# Minibinder design against NimR

The binder covered a largely nonpolar surface of NimR, an HTH-type transcriptional regulator from Thermodesulfobacteriota. This surface ran from an extended loop near the N-terminus, across a helical face, to aromatic residues near the C-terminus.

Target sequence: MDVILDMIQALDTAPLQLPVPQDERLLKITAHIIQNPACQRRLDEWGHIIGATSRTLTRLFHKETGMSFSQWRQQARLLEALRQLACGESVTSVAMNLGYDSVSAFVAMFRKNLGSTPGQYFNSPPYK

Starting binder, 88 residues: SDSEKKLLKAILKPMEEQGSSPEAIERMKKIIEAKSEEEAIELLKELIKKHPKAANQIMSGLAQFGKKSKKNRKLAKKFYKAVSEVSQ

Every structure here is a model, and each gain, loss or lack of change was computed rather than measured. Each design mutated the binder and was compared with the parent sequence, the best up to that point.

## 1. K9R

K9, in binder helix 1, had no stable contact with the target. Arginine was predicted to bind worse, and the complex could not be modelled reliably. The contacts did not explain this.

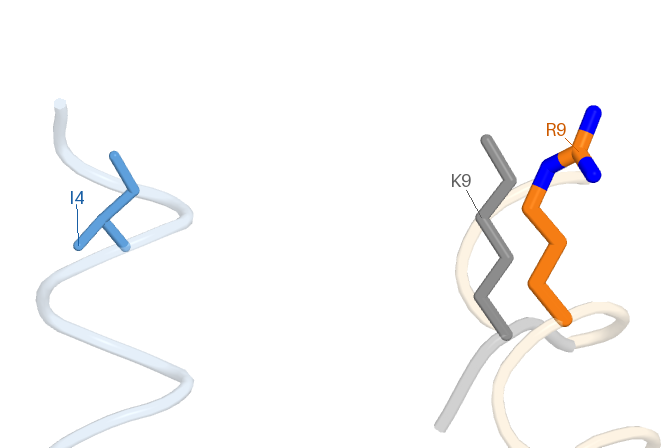
K9R near target I4, with old side chains gray, new ones orange and target residues blue. Throughout, dashed lines are the polar contacts of just the one model drawn; the text goes by what most predictions agree on, which may be fewer bonds.

## 2. Q18N/Q64W/Y80R

Q18 (helix 1) rested on target P19, Q64 (helix 4) grazed target A14, P15 and L16, and Y80 (helix 5) lay against target L82, A86 and F122. The design ranked lower, with an uncertain binding mode. Arginine may have suited the nonpolar patch poorly, though any of the mutations could have contributed.

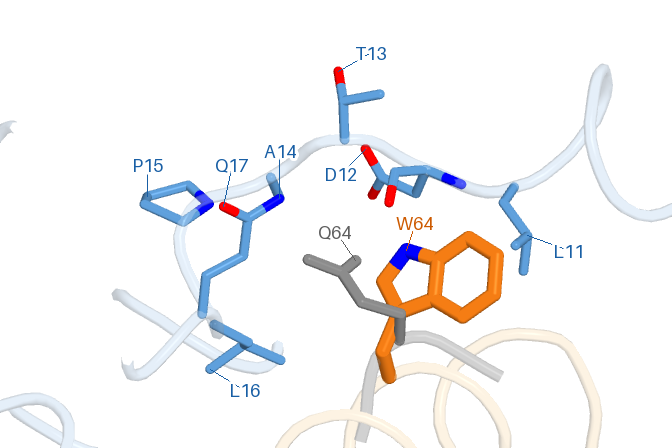
Q64W, overlaid on the parent's pose, near target A14, P15 and L16.

## 3. N56Q/K68S/K81F

In helix 4, N56 contacted target L18 and K68 brushed target A10, while K81 in helix 5 met target A86. Predicted affinity decreased. No dependable model emerged to show why.

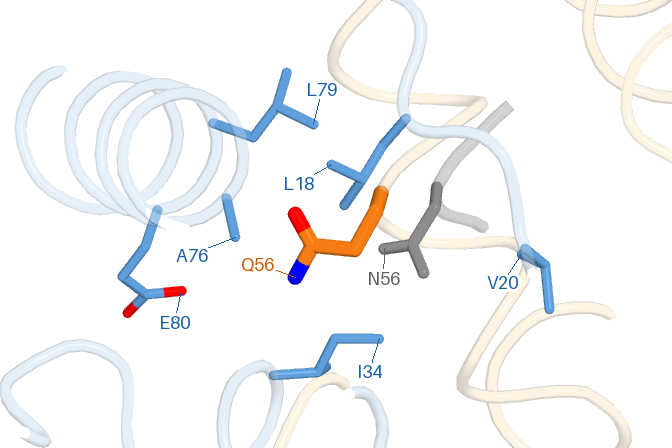
N56Q near target L18, I34 and L79.

## 4. A10V/Q18R/Q64R

A10, in helix 1, lightly touched target L11, while Q18 and Q64 bordered the target's N-terminal loop. The mutations were expected to hurt, and the binder's placement became unclear. Long, charged arginines may have fitted poorly beside this leucine- and proline-rich loop.

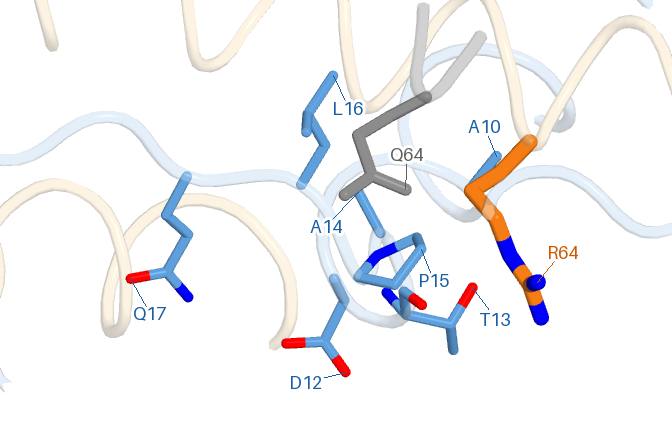
Q64R near target A14, P15, L16 and Q17.

## 5. Q18D/K67F/K68Q

K67, in helix 4, lay against target L16 and L114 and hydrogen-bonded to the backbone of target N113. Q18 met target P19, and K68 skimmed target A10. The combination was predicted to be damaging. Without a trustworthy structure, no single cause could be identified.

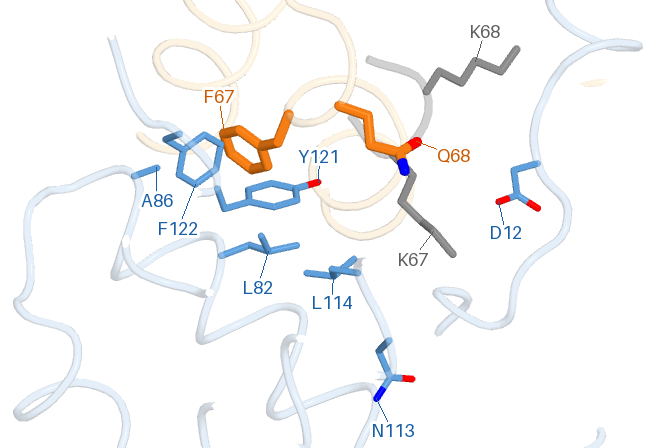
K67F/K68Q, overlaid on the parent's pose, near target N113, L114 and Y121.

## 6. K13M/A63I/S84A

K13 (helix 1) grazed target I8 and L11, A63 (helix 4) sat against target L16, and S84 (helix 5) against target R83. This design ranked lower and had no well-defined binding mode. Isoleucine may have crowded a space that fitted alanine, but it was not tested alone.

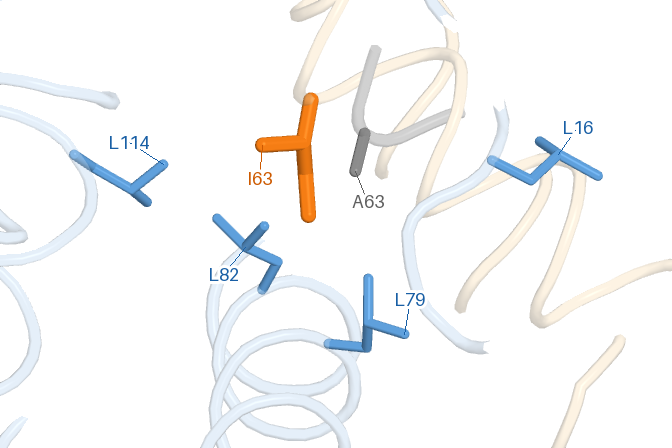
A63I near target L16, L79, L82 and L114.

## 7. K67M

The parent was still the starting sequence, with K67 touching target L16 and L114 and bonding to the target's N113 backbone. Predicted affinity increased greatly with methionine, and this design became the parent sequence.

M67 lost the hydrogen bond, kept both leucine contacts and added target P15. Elsewhere, Y80 gained target R83, and K81 moved from target A86 to C87. Methionine probably preserved lysine's flexible reach while avoiding the cost of placing a charge among nonpolar residues.

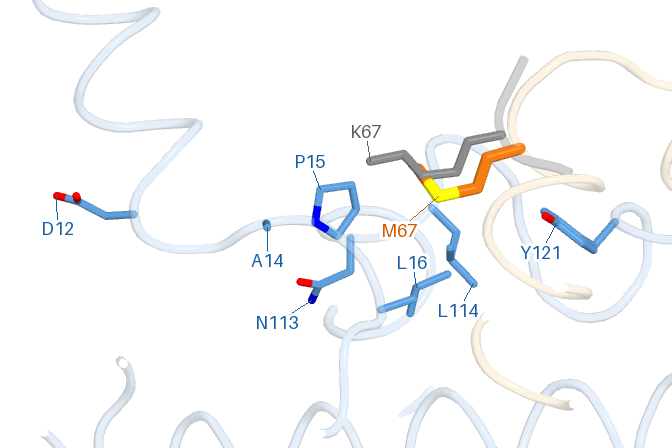
K67M near target P15, L16, N113 and L114.

## 8. Q18N/N56M/Y80F

Q18 touched target P19 and hydrogen-bonded to the target's L18 backbone. N56 contacted target L18 and I34, and Y80 covered target L82, R83, A86 and F122. The design was predicted to bind better, and all three mutations were carried forward.

N18 kept target P19 and bonded to the backbone of target V20 instead. M56 additionally reached target L79, F80 kept tyrosine's partners, and K81 regained target A86. A closer nonpolar match at 56 and 80 was a plausible reason, although their contributions were not separated.

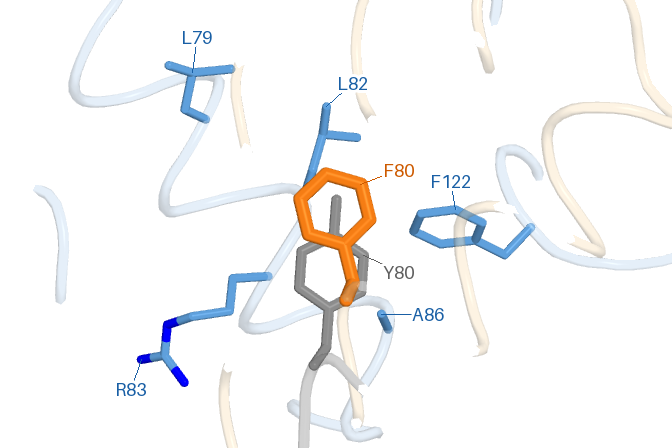
Y80F near target L82, R83, A86 and F122.

## 9. Q57I/M59Y/K68H

In helix 4, Q57 hydrogen-bonded to the backbone of target L18, M59 leaned on target R83, and K68 had no lasting contact. The design ranked much lower and could not be docked with confidence. Isoleucine's side chain cannot form hydrogen bonds, which may have been part of the cost.

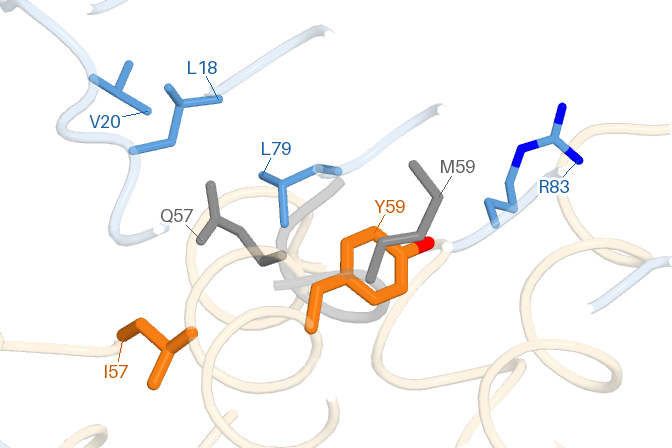
Q57I/M59Y near target L18, V20, L79 and R83.

## 10. M56V/K77W/F80Y

M56 spanned target L18, I34 and L79. In helix 5, K77 lay on target A86 and F122, which F80 also touched, along with target L82 and R83. The mutations were expected to hurt badly, leaving the pose unresolved. Valine may have lacked methionine's reach, or tryptophan may have been too bulky. Tyrosine at 80 had been accommodated in earlier parents.

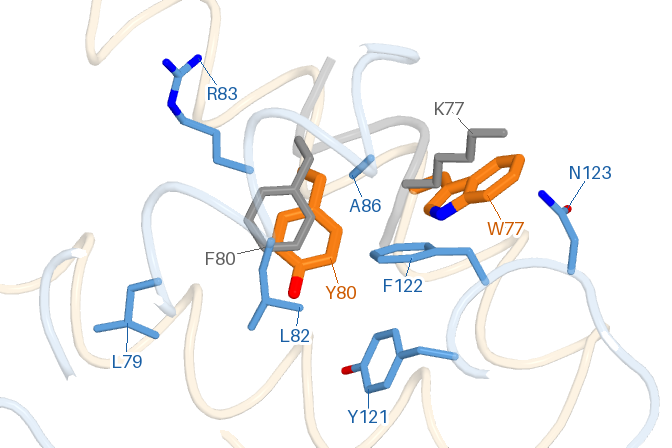
K77W/F80Y near target L82, R83, A86 and F122.

## 11. M59R/G66S/K81Y

M59 contacted target R83, G66 in helix 4 skimmed target Y121, and K81 met target A86. Predicted affinity decreased sharply, and no reliable complex was obtained. Repulsion between the new arginine and target R83 was one possible cause.

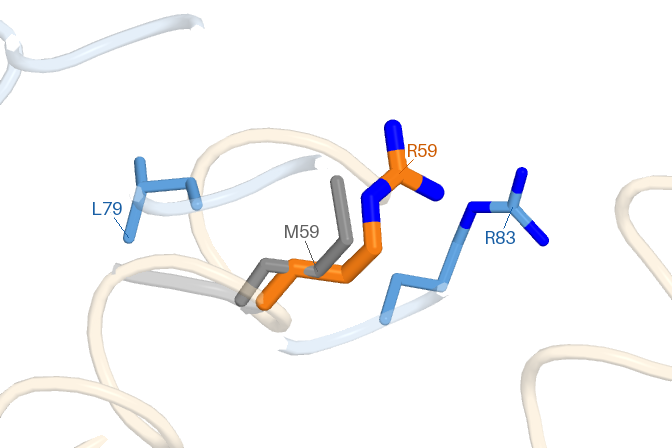
M59R, overlaid on the parent's pose, near target L79 and R83.

## 12. N18L/R73W/K77F

N18 touched target P19 and bonded to the target's V20 backbone. R73, in helix 5, lay along target Y121 and F122, and K77 along target A86 and F122. The design was predicted to bind far worse, in an uncertain orientation. Rigid rings may have fitted this edge less easily than flexible chains, and leucine could not make asparagine's hydrogen bond.

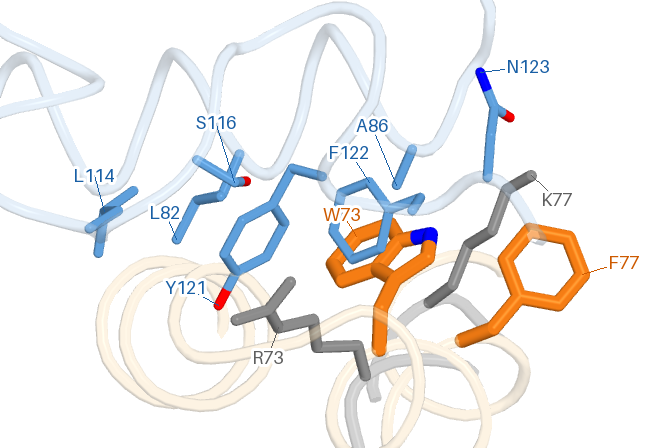
R73W/K77F, overlaid on the parent's pose, near target A86, Y121 and F122.

## 13. S60N/Q64N/K81I

S60, in helix 4, hydrogen-bonded to the backbone of target L16. Q64 only grazed target L16 and Q17, and K81 touched target A86. These mutations were predicted to be advantageous and entered the parent sequence.

N60 bonded to the backbones of target L16 and L18 and contacted target L79. N64 settled against target P15 and L16, also bonding to the L16 backbone, while I81 kept target A86. N18 lost its bond to target V20, and A63 its contact with target L16. Asparagine's amide can both donate and accept hydrogen bonds, so it probably suited the loop's exposed backbone, though no mutation was isolated.

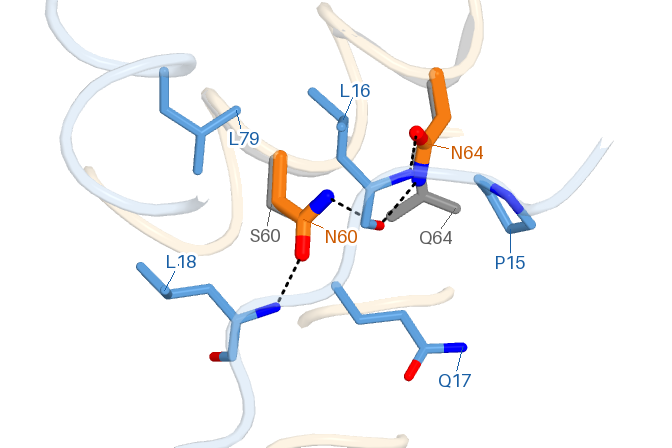
S60N/Q64N near target P15, L16, L18 and L79.

## 14. N18D/N64G/S84G

N18 rested on target P19, N64 held target P15 and L16, and S84 touched and hydrogen-bonded to target R83. The design ranked far lower.

The binder shifted, and N60 traded target L79 for Q17. D18 made no stable contact, G64 only brushed target P15, and G84 only brushed target R83 and C87. A weaker hold on the loop may have mattered, and glycines can also destabilize helices.

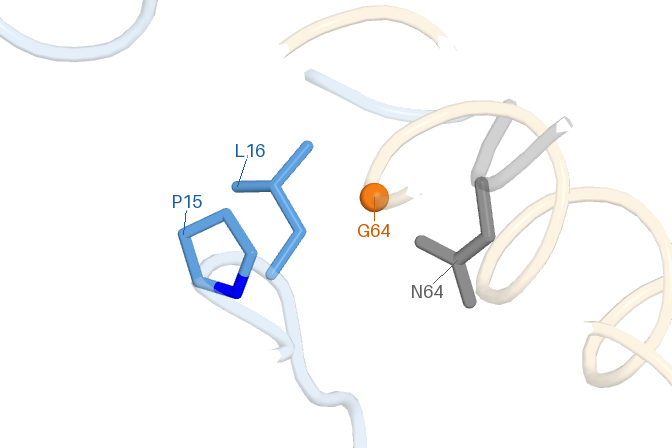
N64G near target P15 and L16.

## 15. L44V/M67F/S84G

L44, in helix 3, had no persistent target contact. M67 lay against target L16 and L114, and S84 bonded to target R83. The mutations were predicted to be tolerated, with little net change, and were not kept.

F67 contacted target P15 and L114, N64 gained target A14, and V44 still made no stable contact. G84 again only grazed target R83 and C87. Unless opposing effects cancelled, the serine's hydrogen bond was dispensable and phenylalanine could stand in for methionine. This suggested that S84G alone did not explain design 14, nor phenylalanine alone design 5.

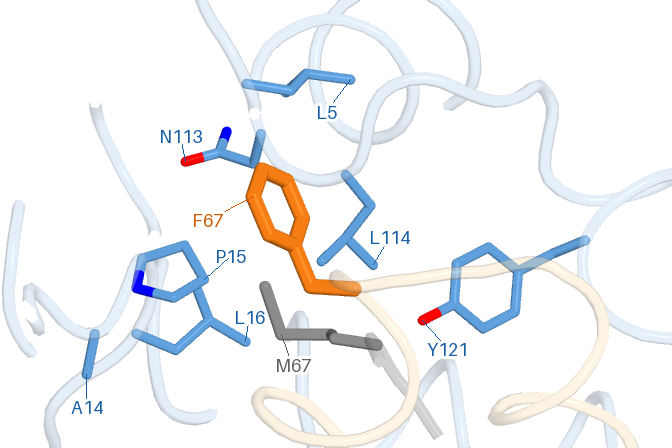
M67F near target P15, L16 and L114.

## 16. S20A

S20, in a binder loop, made no lasting contact with the target. Predicted affinity was essentially unchanged, and the parent sequence was retained. Alanine did not engage the target either, which probably explained the result.

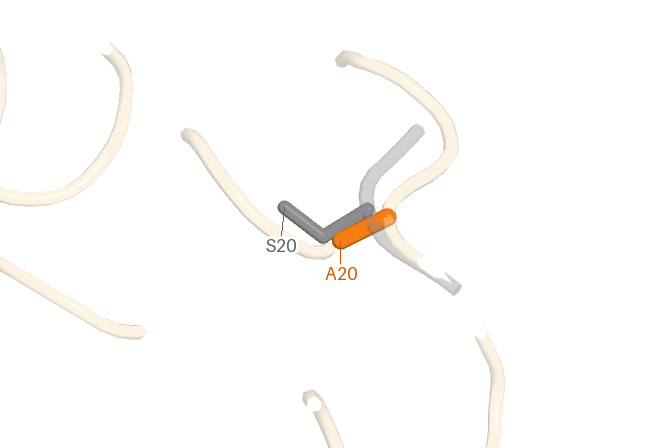
S20A, with no target residue close enough to be drawn.

## 17. N64G/M67L/R73H

N64 touched target P15 and L16 and bonded to the L16 backbone. M67 contacted target L16 and L114, and R73 lay on target Y121. The combination was predicted to be highly damaging and gave no credible pose, so it was dropped. N64G was shared with design 14, making loss of the loop contacts a suspect, though it was never tested alone.

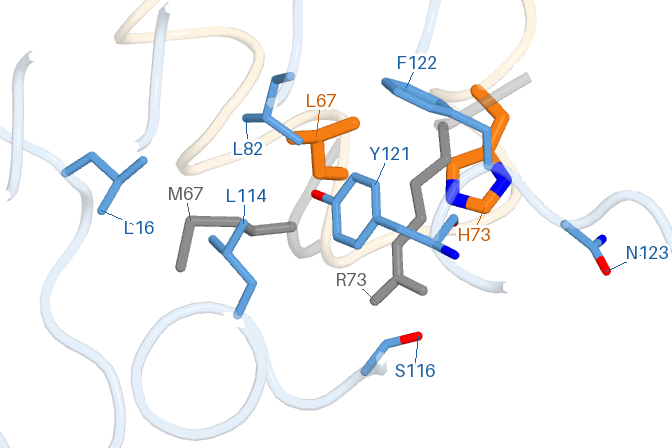
M67L/R73H, overlaid on the parent's pose, near target L16, L114 and Y121.

## What the predictions favor against NimR

Design 13 was the best overall, carrying Q18N/N56M/S60N/Q64N/K67M/Y80F/K81I. It was predicted to bind far better than the starting binder, with a confidently modelled interface.

Final sequence: SDSEKKLLKAILKPMEENGSSPEAIERMKKIIEAKSEEEAIELLKELIKKHPKAAMQIMNGLANFGMKSKKNRKLAKKFFIAVSEVSQ

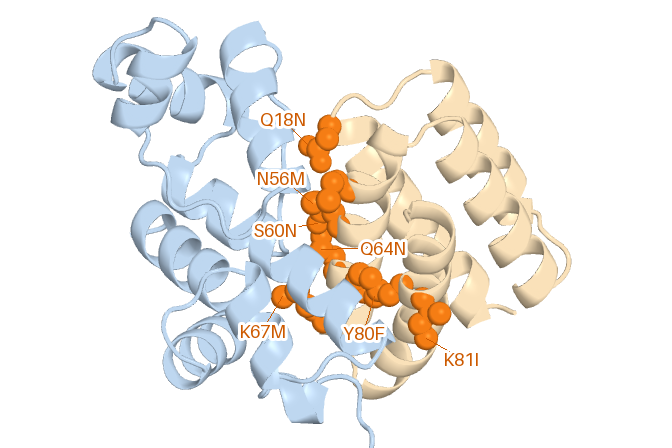
The final complex, with the target pale blue, the binder pale orange and side chains that differ from the start as orange spheres.

The predictions favored an interface carried by binder helices 4 and 5. The clearest preference was for methionine over lysine at 67, against target L16 and L114. The best design also placed nonpolar M56 against target L18, I34 and L79, F80 across target L82, R83, A86 and F122, and I81 on target A86. The target's extended loop appeared to suit short amides, with N60 and N64 bonding to its backbone and N18 resting on its P19. Flexible M59, R73 and K77 lay along target R83, Y121 and F122, respectively.

Changes to avoid, on weaker evidence because they came in combinations, were glycine at 64, charged residues at 18, arginine at 59 or 80, and aromatic rings at 59, 73 or 77.